A phenylalanine on a short helical stretch of the target marked one side of the binding site, where side chains from two of the binder's helices gathered around its ring. The rest of the site mixed further aromatic residues with exposed loop backbone and several arginines. The target was a DUF2237 domain-containing protein from Chytriomycetaceae, and its partner was a three-helix minibinder of 67 residues. All structures and binding outcomes described here were computed, not measured.

Target sequence: MFSRRIIASLRAPTLPIRPPSKLTVNQHRYFALHRQSTMPNSHASTQLNVYGEPMSTCCTNPMTGFFRTGSCETDEVNDVGIHTVCVRITSAFLDHQKELGNDLKTPRKEFGFPGLKDGDRWCVCARRWKQSIDDGVVAKVILQSTHIKTLRVLGMSVQDLQQYSE

Starting binder sequence: MSEELRRRLREVARQLKPEMTREQLFEIVREFLAFAERQGASIDEMADAQELIFQAAYRLGILRRRQ

Each round mutated the binder and compared it with the parent sequence, the best design up to that point.

## Round 1: D44P/E51Q

D44P/E51Q produced far weaker predicted binding. On the binder's third helix, Asp44 had formed a salt bridge with target Arg127, while Glu51 had paired with target Arg68 and hydrogen-bonded to His83. The mutant could not be placed reliably on the target. Proline may have disturbed the helix, but two charges also vanished, and the effects could not be separated.

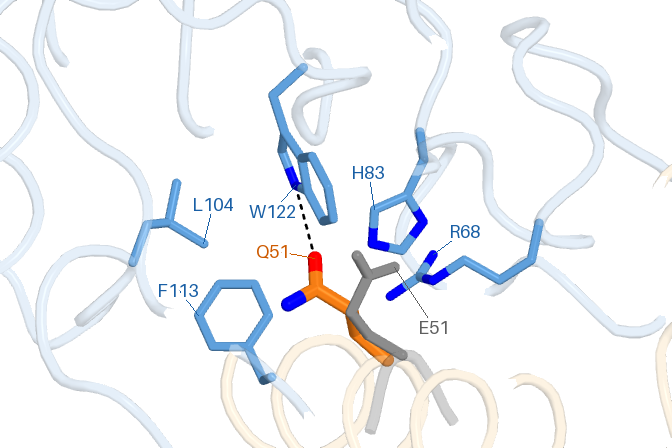
E51Q near target Arg68, His83 and Trp122, with the old side chain gray, the new one orange and target residues blue. Only one of the repeated predictions is pictured each time, with dashes for its possible hydrogen bonds; some don't hold up in repeat predictions, and the text doesn't count them.

## Round 2: L52F

Swapping in L52F left a much weaker binder in the prediction. Binder Leu52 had rested against target Arg108 and Phe111, and no dependable binding geometry emerged after the change. A rigid aromatic ring was probably too bulky for that space.

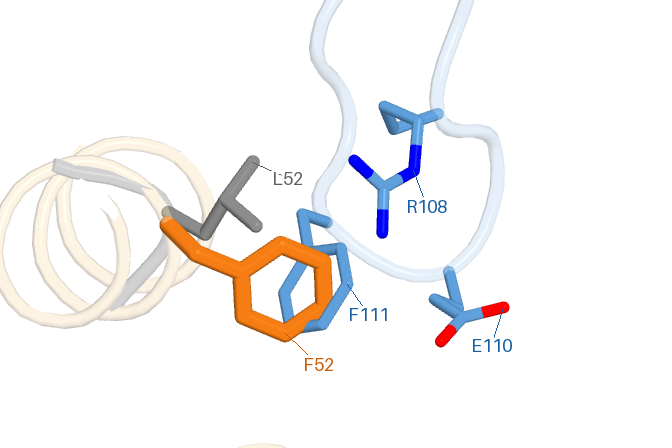
L52F laid onto the parent's pose, beside target Arg108, Glu110 and Phe111.

## Round 3: D48Q/L52V

In short, D48Q/L52V was expected to bind far worse. The pair removed the charge with which binder Asp48 had engaged target Arg128 and shortened the side chain facing target Phe111. The modelled complex became uncertain, and neither mutation could be blamed individually.

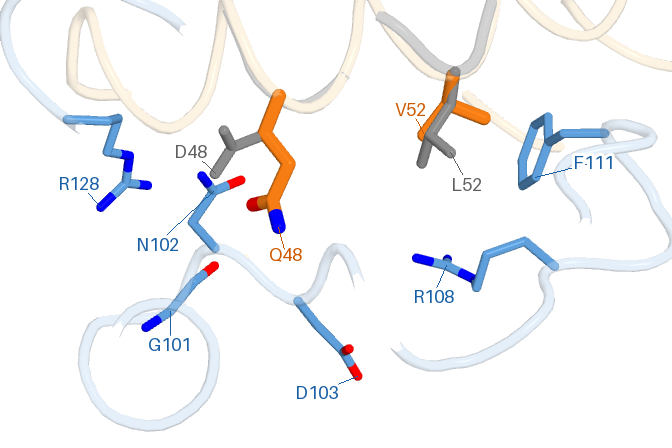
D48Q/L52V superimposed on the parent's pose, with target Asn102, Arg108, Phe111 and Arg128.

## Round 4: E51Y

The computed effect of E51Y on binding was strongly unfavorable. Binder Glu51 had bonded to target Arg68 and His83, whereas the tyrosine variant found no convincing position. Its large ring may have crowded this polar part of the site.

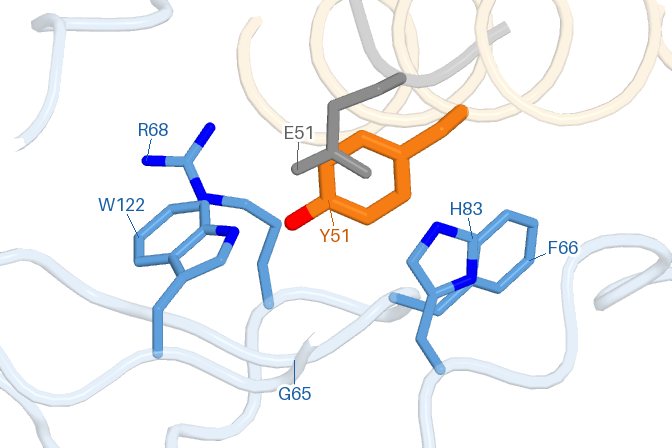
E51Y among target Phe66, Arg68, His83 and Trp122.

## Round 5: D44G

With D44G in place, the binder was predicted to fall far short of the parent sequence, and its placement became unreliable. Glycine could reproduce neither the salt bridge from binder Asp44 to target Arg127 nor its packing against Arg128. Glycine also tends to loosen helices, so lost contacts and added flexibility may both have mattered.

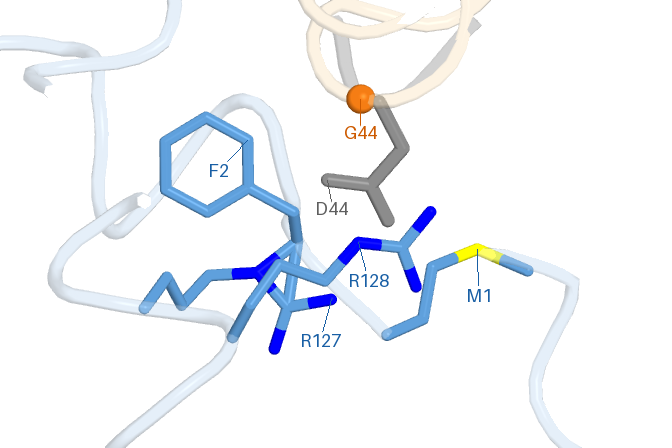
D44G overlaid on the parent's pose, near target Arg127 and Arg128.

## Round 6: A56I

What A56I produced was weaker modelled binding. Binder Ala56, on the third helix, had touched target Phe111 and shared a backbone-to-backbone hydrogen bond with it. Isoleucine kept the packing but lost the bond, suggesting that its branched side chain held the two backbones apart. The binder shifted, and gains elsewhere, including a salt bridge from its Asp44 to target Arg128, did not compensate.

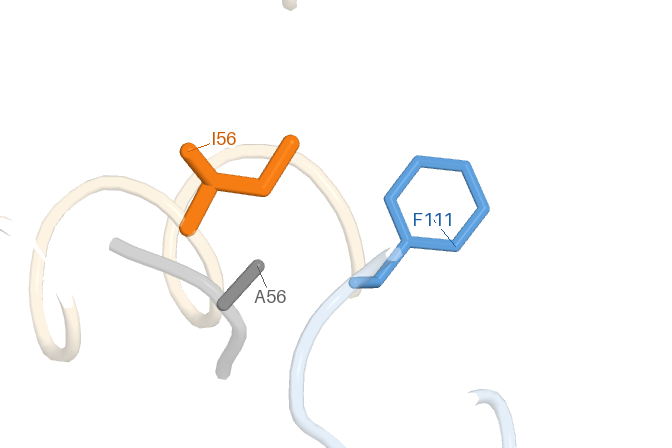
A56I beside target Phe111.

## Round 7: L52E/R59N

After L52E/R59N was swapped in, the design ended up a weaker predicted binder. Its Glu52 kept the leucine's packing partners and added a salt bridge to target Arg108. Further along the helix, Arg59 had lain against target Gly112, and Asn59 now hydrogen-bonded to the backbone of Phe111 and Gly112. However, the binder moved, and its Gln55 lost a hydrogen bond to Gly112. That loss, or the cost of putting a charge beside an aromatic ring, may have outweighed the new bonds.

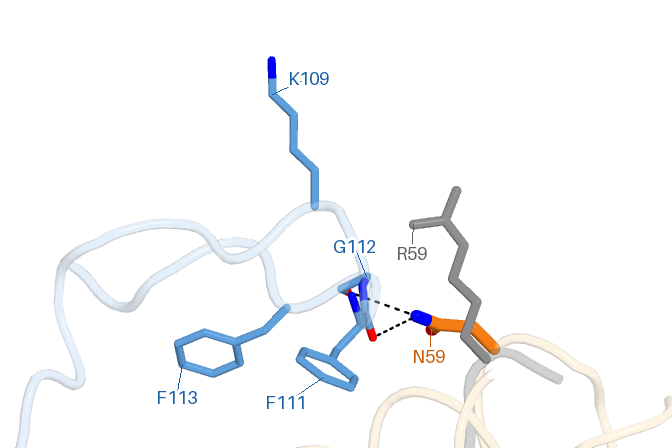
R59N with target Lys109, Phe111, Gly112 and Phe113.

## Round 8: Q50I

The forecast for Q50I was much worse binding. Gln50, in the binder's third helix, had leaned on target Phe66 and hydrogen-bonded to the backbone of Asn78 and Val80. Isoleucine has no amide to make such bonds, which plausibly explained why no well-defined complex was obtained.

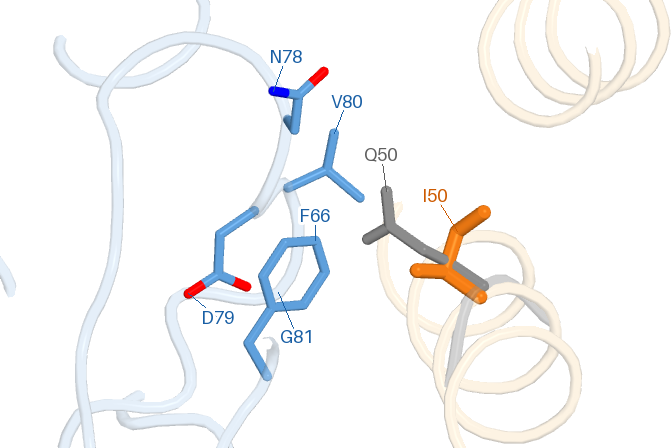
Q50I laid onto the parent's pose, with target Phe66 and Asn78 through Gly81.

## Round 9: E51S

E51S had a favorable effect on computed binding. Binder Glu51 gave up its salt bridge to target Arg68 and its hydrogen bond to His83, and in a shifted pose Ser51 hydrogen-bonded to Arg68 through both side chain and backbone. A small polar residue may have let the helix settle closer, a reading consistent with tyrosine's poor showing. E51S was carried forward.

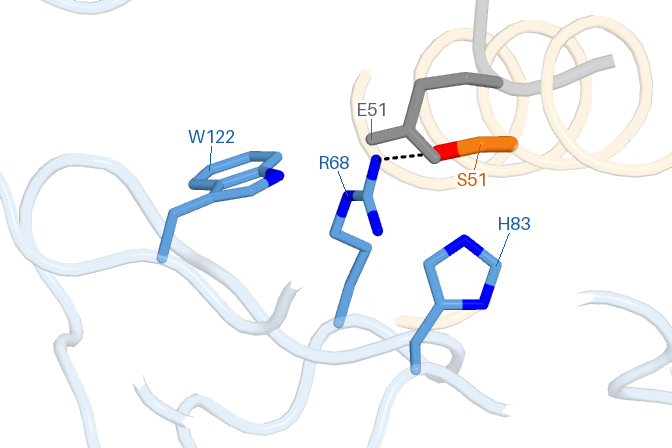
E51S next to target Arg68, His83 and Trp122.

## Round 10: E27Y/A47W

Carrying E27Y/A47W, the binder was predicted to underperform the new parent sequence by a wide margin, with no trustworthy pose. Its Glu27, on the second helix, had made no lasting target contact, while Ala47, on the third, had only grazed target Val80, Gly81, His83 and Cys125. Tryptophan probably overfilled that space, although it was not tested alone.

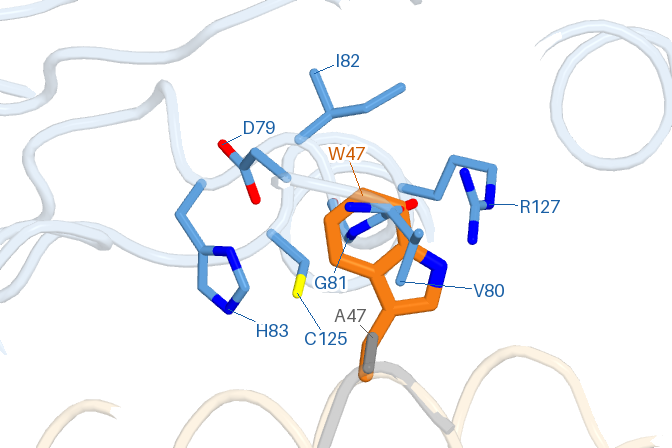
A47W superimposed on the parent's pose, among target Val80, Gly81, His83 and Cys125.

## Round 11: E27P

E27P yielded weaker predicted binding. Neither residue at binder position 27 touched the target consistently, but the pose moved and neighboring Phe26 lost its contacts with target Met39 and Phe67. Proline likely acted indirectly, by distorting the second helix.

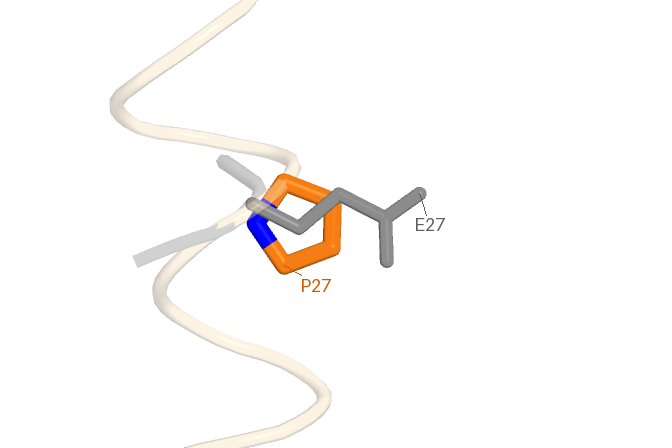
E27P with the old binder laid onto the new pose and no target residue close enough to draw.

## Round 12: R10L/Y58H

Swapping in R10L/Y58H gave a stronger binder by computation. On the binder's first helix, Arg10 had formed a salt bridge with target Glu110 but also sat near the like charge of Arg108. As the pose adjusted, Leu10 packed against target Glu110 and Phe111. On the third helix, His58 kept the tyrosine's contacts with target Met63 and Arg68. Trading repulsion for nonpolar contact was a plausible benefit, but neither mutation was isolated. Both joined the parent sequence.

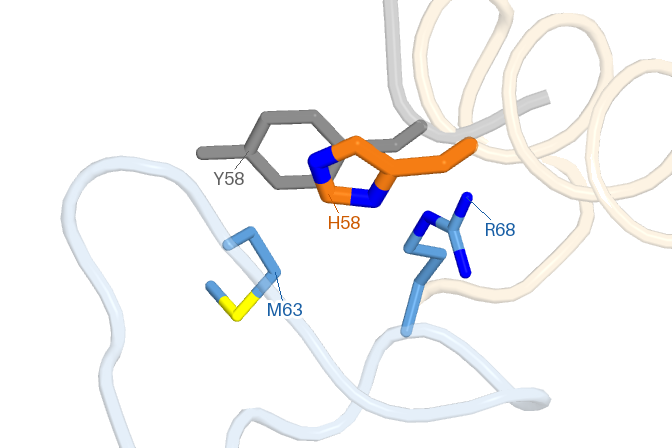
Y58H beside target Met63 and Arg68.

## Round 13: F54M

Put briefly, F54M was expected to bind far better. Met54, on the binder's third helix, met the same target rings as the phenylalanine had, Phe66 and Phe67. The binder repositioned, however, and made new contacts with the target: Phe26 reached Phe66, Asp44 hydrogen-bonded to Gln131, and Asp48 touched Asn102. Flexible methionine may have adapted to the aromatic pair and allowed the whole face to seat better. F54M was retained.

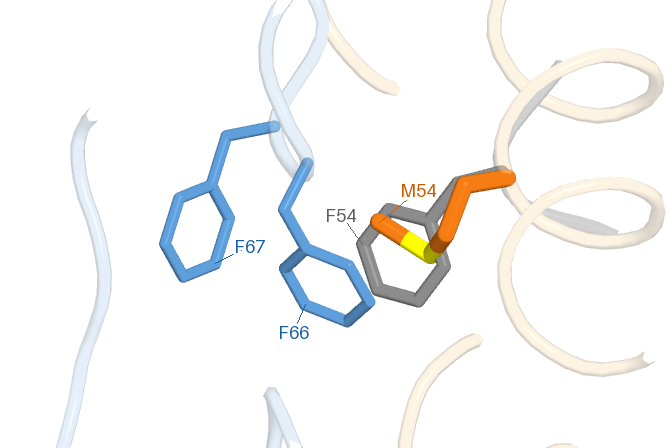
F54M against target Phe66 and Phe67.

## Round 14: L9F/L52V

The predicted effect of L9F/L52V was essentially null. Binder Phe9, on the first helix, contacted target Phe111 as leucine had. Val52 still touched target Arg108 and Phe111 but missed Phe113, which Leu52 had by now reached. A shift brought binder Ala13 against target Glu110 and Ser51 against His83. These gains or the larger Phe9 may have offset the smaller valine. The parent sequence stayed unchanged.

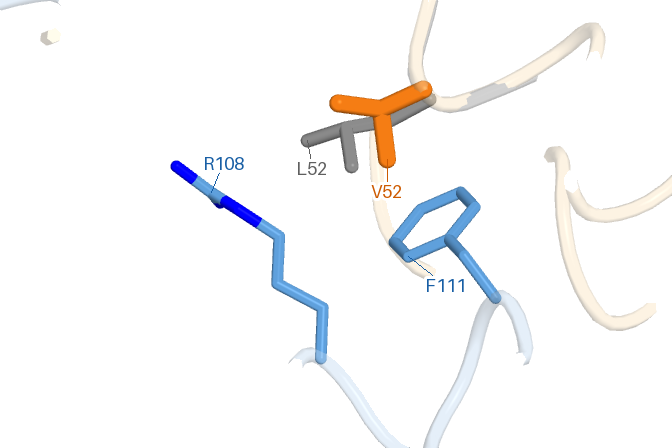
L52V near target Arg108 and Phe111, with the old binder laid onto the new pose.

## Round 15: S42T

With S42T in place, the binder matched the parent sequence about evenly in predicted binding. This binder loop position made no persistent target contact with either of these similar side chains, and the mutation was not kept.

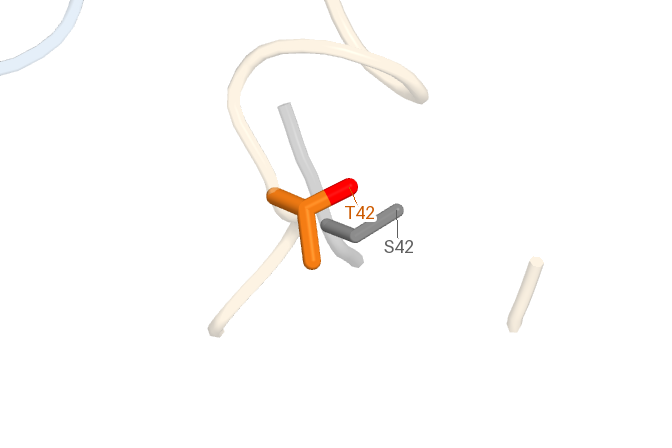
S42T, with no target residue near enough to be shown.

## Round 16: R65K

R65K left modelled binding much as it was. The exchange preserved a positive charge in the binder's tail, where neither residue steadily engaged the target. Arg65 remained.

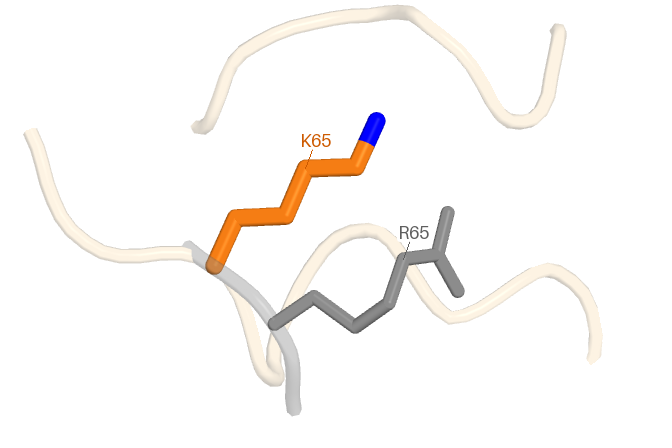
R65K, with no target residue within drawing range.

## Round 17: A47G/D48Q

With A47G/D48Q swapped in, the design was predicted to bind about like the parent sequence. Binder Ala47 had come to rest on target Val80, which Gly47 only brushed. Gln48 replaced the salt bridge to target Arg128 and the contact with Asn102 by a hydrogen bond to the Gly101 backbone. Binder Asp44 lost its bond to target Gln131, but Gln50 gained contacts with Asp79 and Gly81, and Ser51 with His83. Gains and losses apparently balanced, and the pair was not adopted.

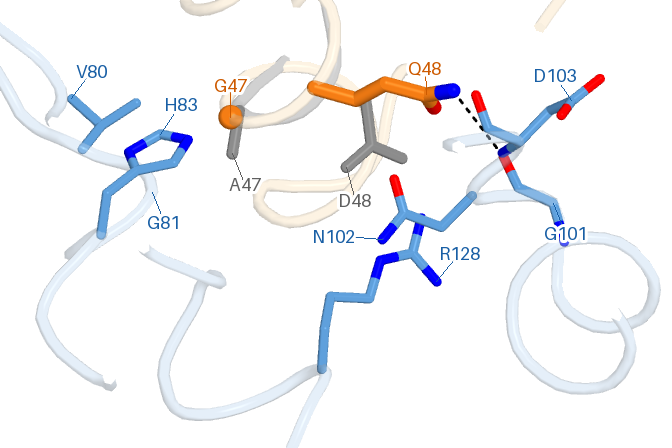
A47G/D48Q with target Val80, Gly101, Asn102 and Arg128.

## Round 18: L52I

The forecast for L52I was worse binding. Binder Leu52 had touched target Arg108, Phe111 and Phe113, whereas isoleucine reached only Phe111. Although binder Gln55 gained a contact with Phe111, Leu9 lost its own, Leu10 left target Glu110, and Asp44 lost its bond to Gln131. Branching nearer the backbone seemed to fit less well here; valine, similarly branched, had been tolerated only alongside L9F.

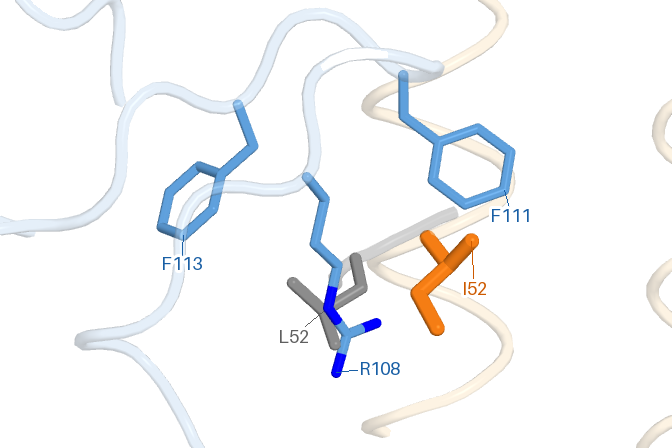
L52I among target Arg108, Phe111 and Phe113.

## Round 19: M46Q

The computed effect of M46Q on binding was negligible. Although it lay on the binder's third helix, position 46 had no stable target contact before or after, which probably explained the indifference to polarity. Met46 stayed.

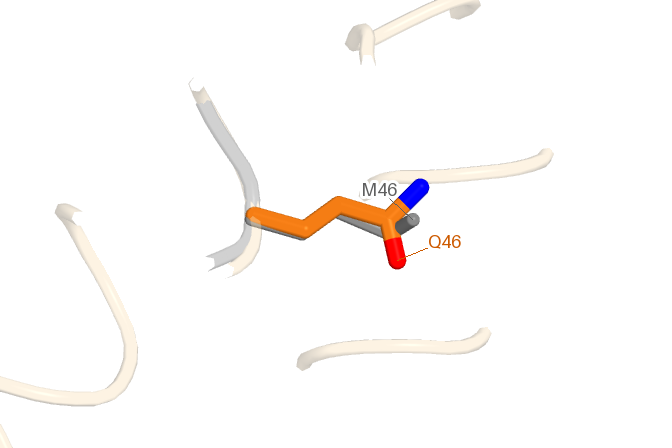
M46Q, with no target residue close enough to appear.

## What the target favored

The best design came from round 13 and carried R10L/E51S/F54M/Y58H. It was predicted to bind far better than the starting design, with a confidently modelled interface.

Final binder sequence: MSEELRRRLLEVARQLKPEMTREQLFEIVREFLAFAERQGASIDEMADAQSLIMQAAHRLGILRRRQ

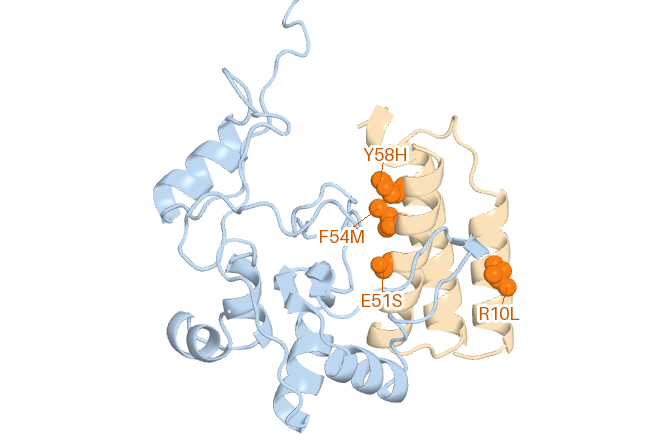
The whole final complex, with the target pale blue, the binder pale orange and the side chains changed by R10L/E51S/F54M/Y58H as orange spheres.

The predictions favored an interface carried by the binder's third helix. Its preferred polar anchors were an acidic Asp44 facing target Arg127, the amide of Gln50 meeting the backbone of Asn78 and Val80, and a small, polar Ser51 beside Arg68. The salt bridge from binder Asp48 appeared replaceable, at least together with A47G in the later design.

Against the target's aromatic residues, the predictions rewarded shape over bulk. Target Phe66 and Phe67 were best served by flexible Met54, supported by Phe26 from the binder's second helix. Target Phe111 suited a nonpolar surround of binder Leu9, Leu10, Ala13 and Leu52, with Ala56 small enough to permit a backbone hydrogen bond. Leu10 was favored jointly with His58, which lay against target Met63 and Arg68.

The models argued against large rings at binder positions 51 and 52, and probably 47; against isoleucine at 50, 52 or 56; and against glycine at 44 or proline within the helices. Additional salt bridges did not guarantee better predicted binding, which seemed to depend more on side chains that let the third helix sit snugly on the target.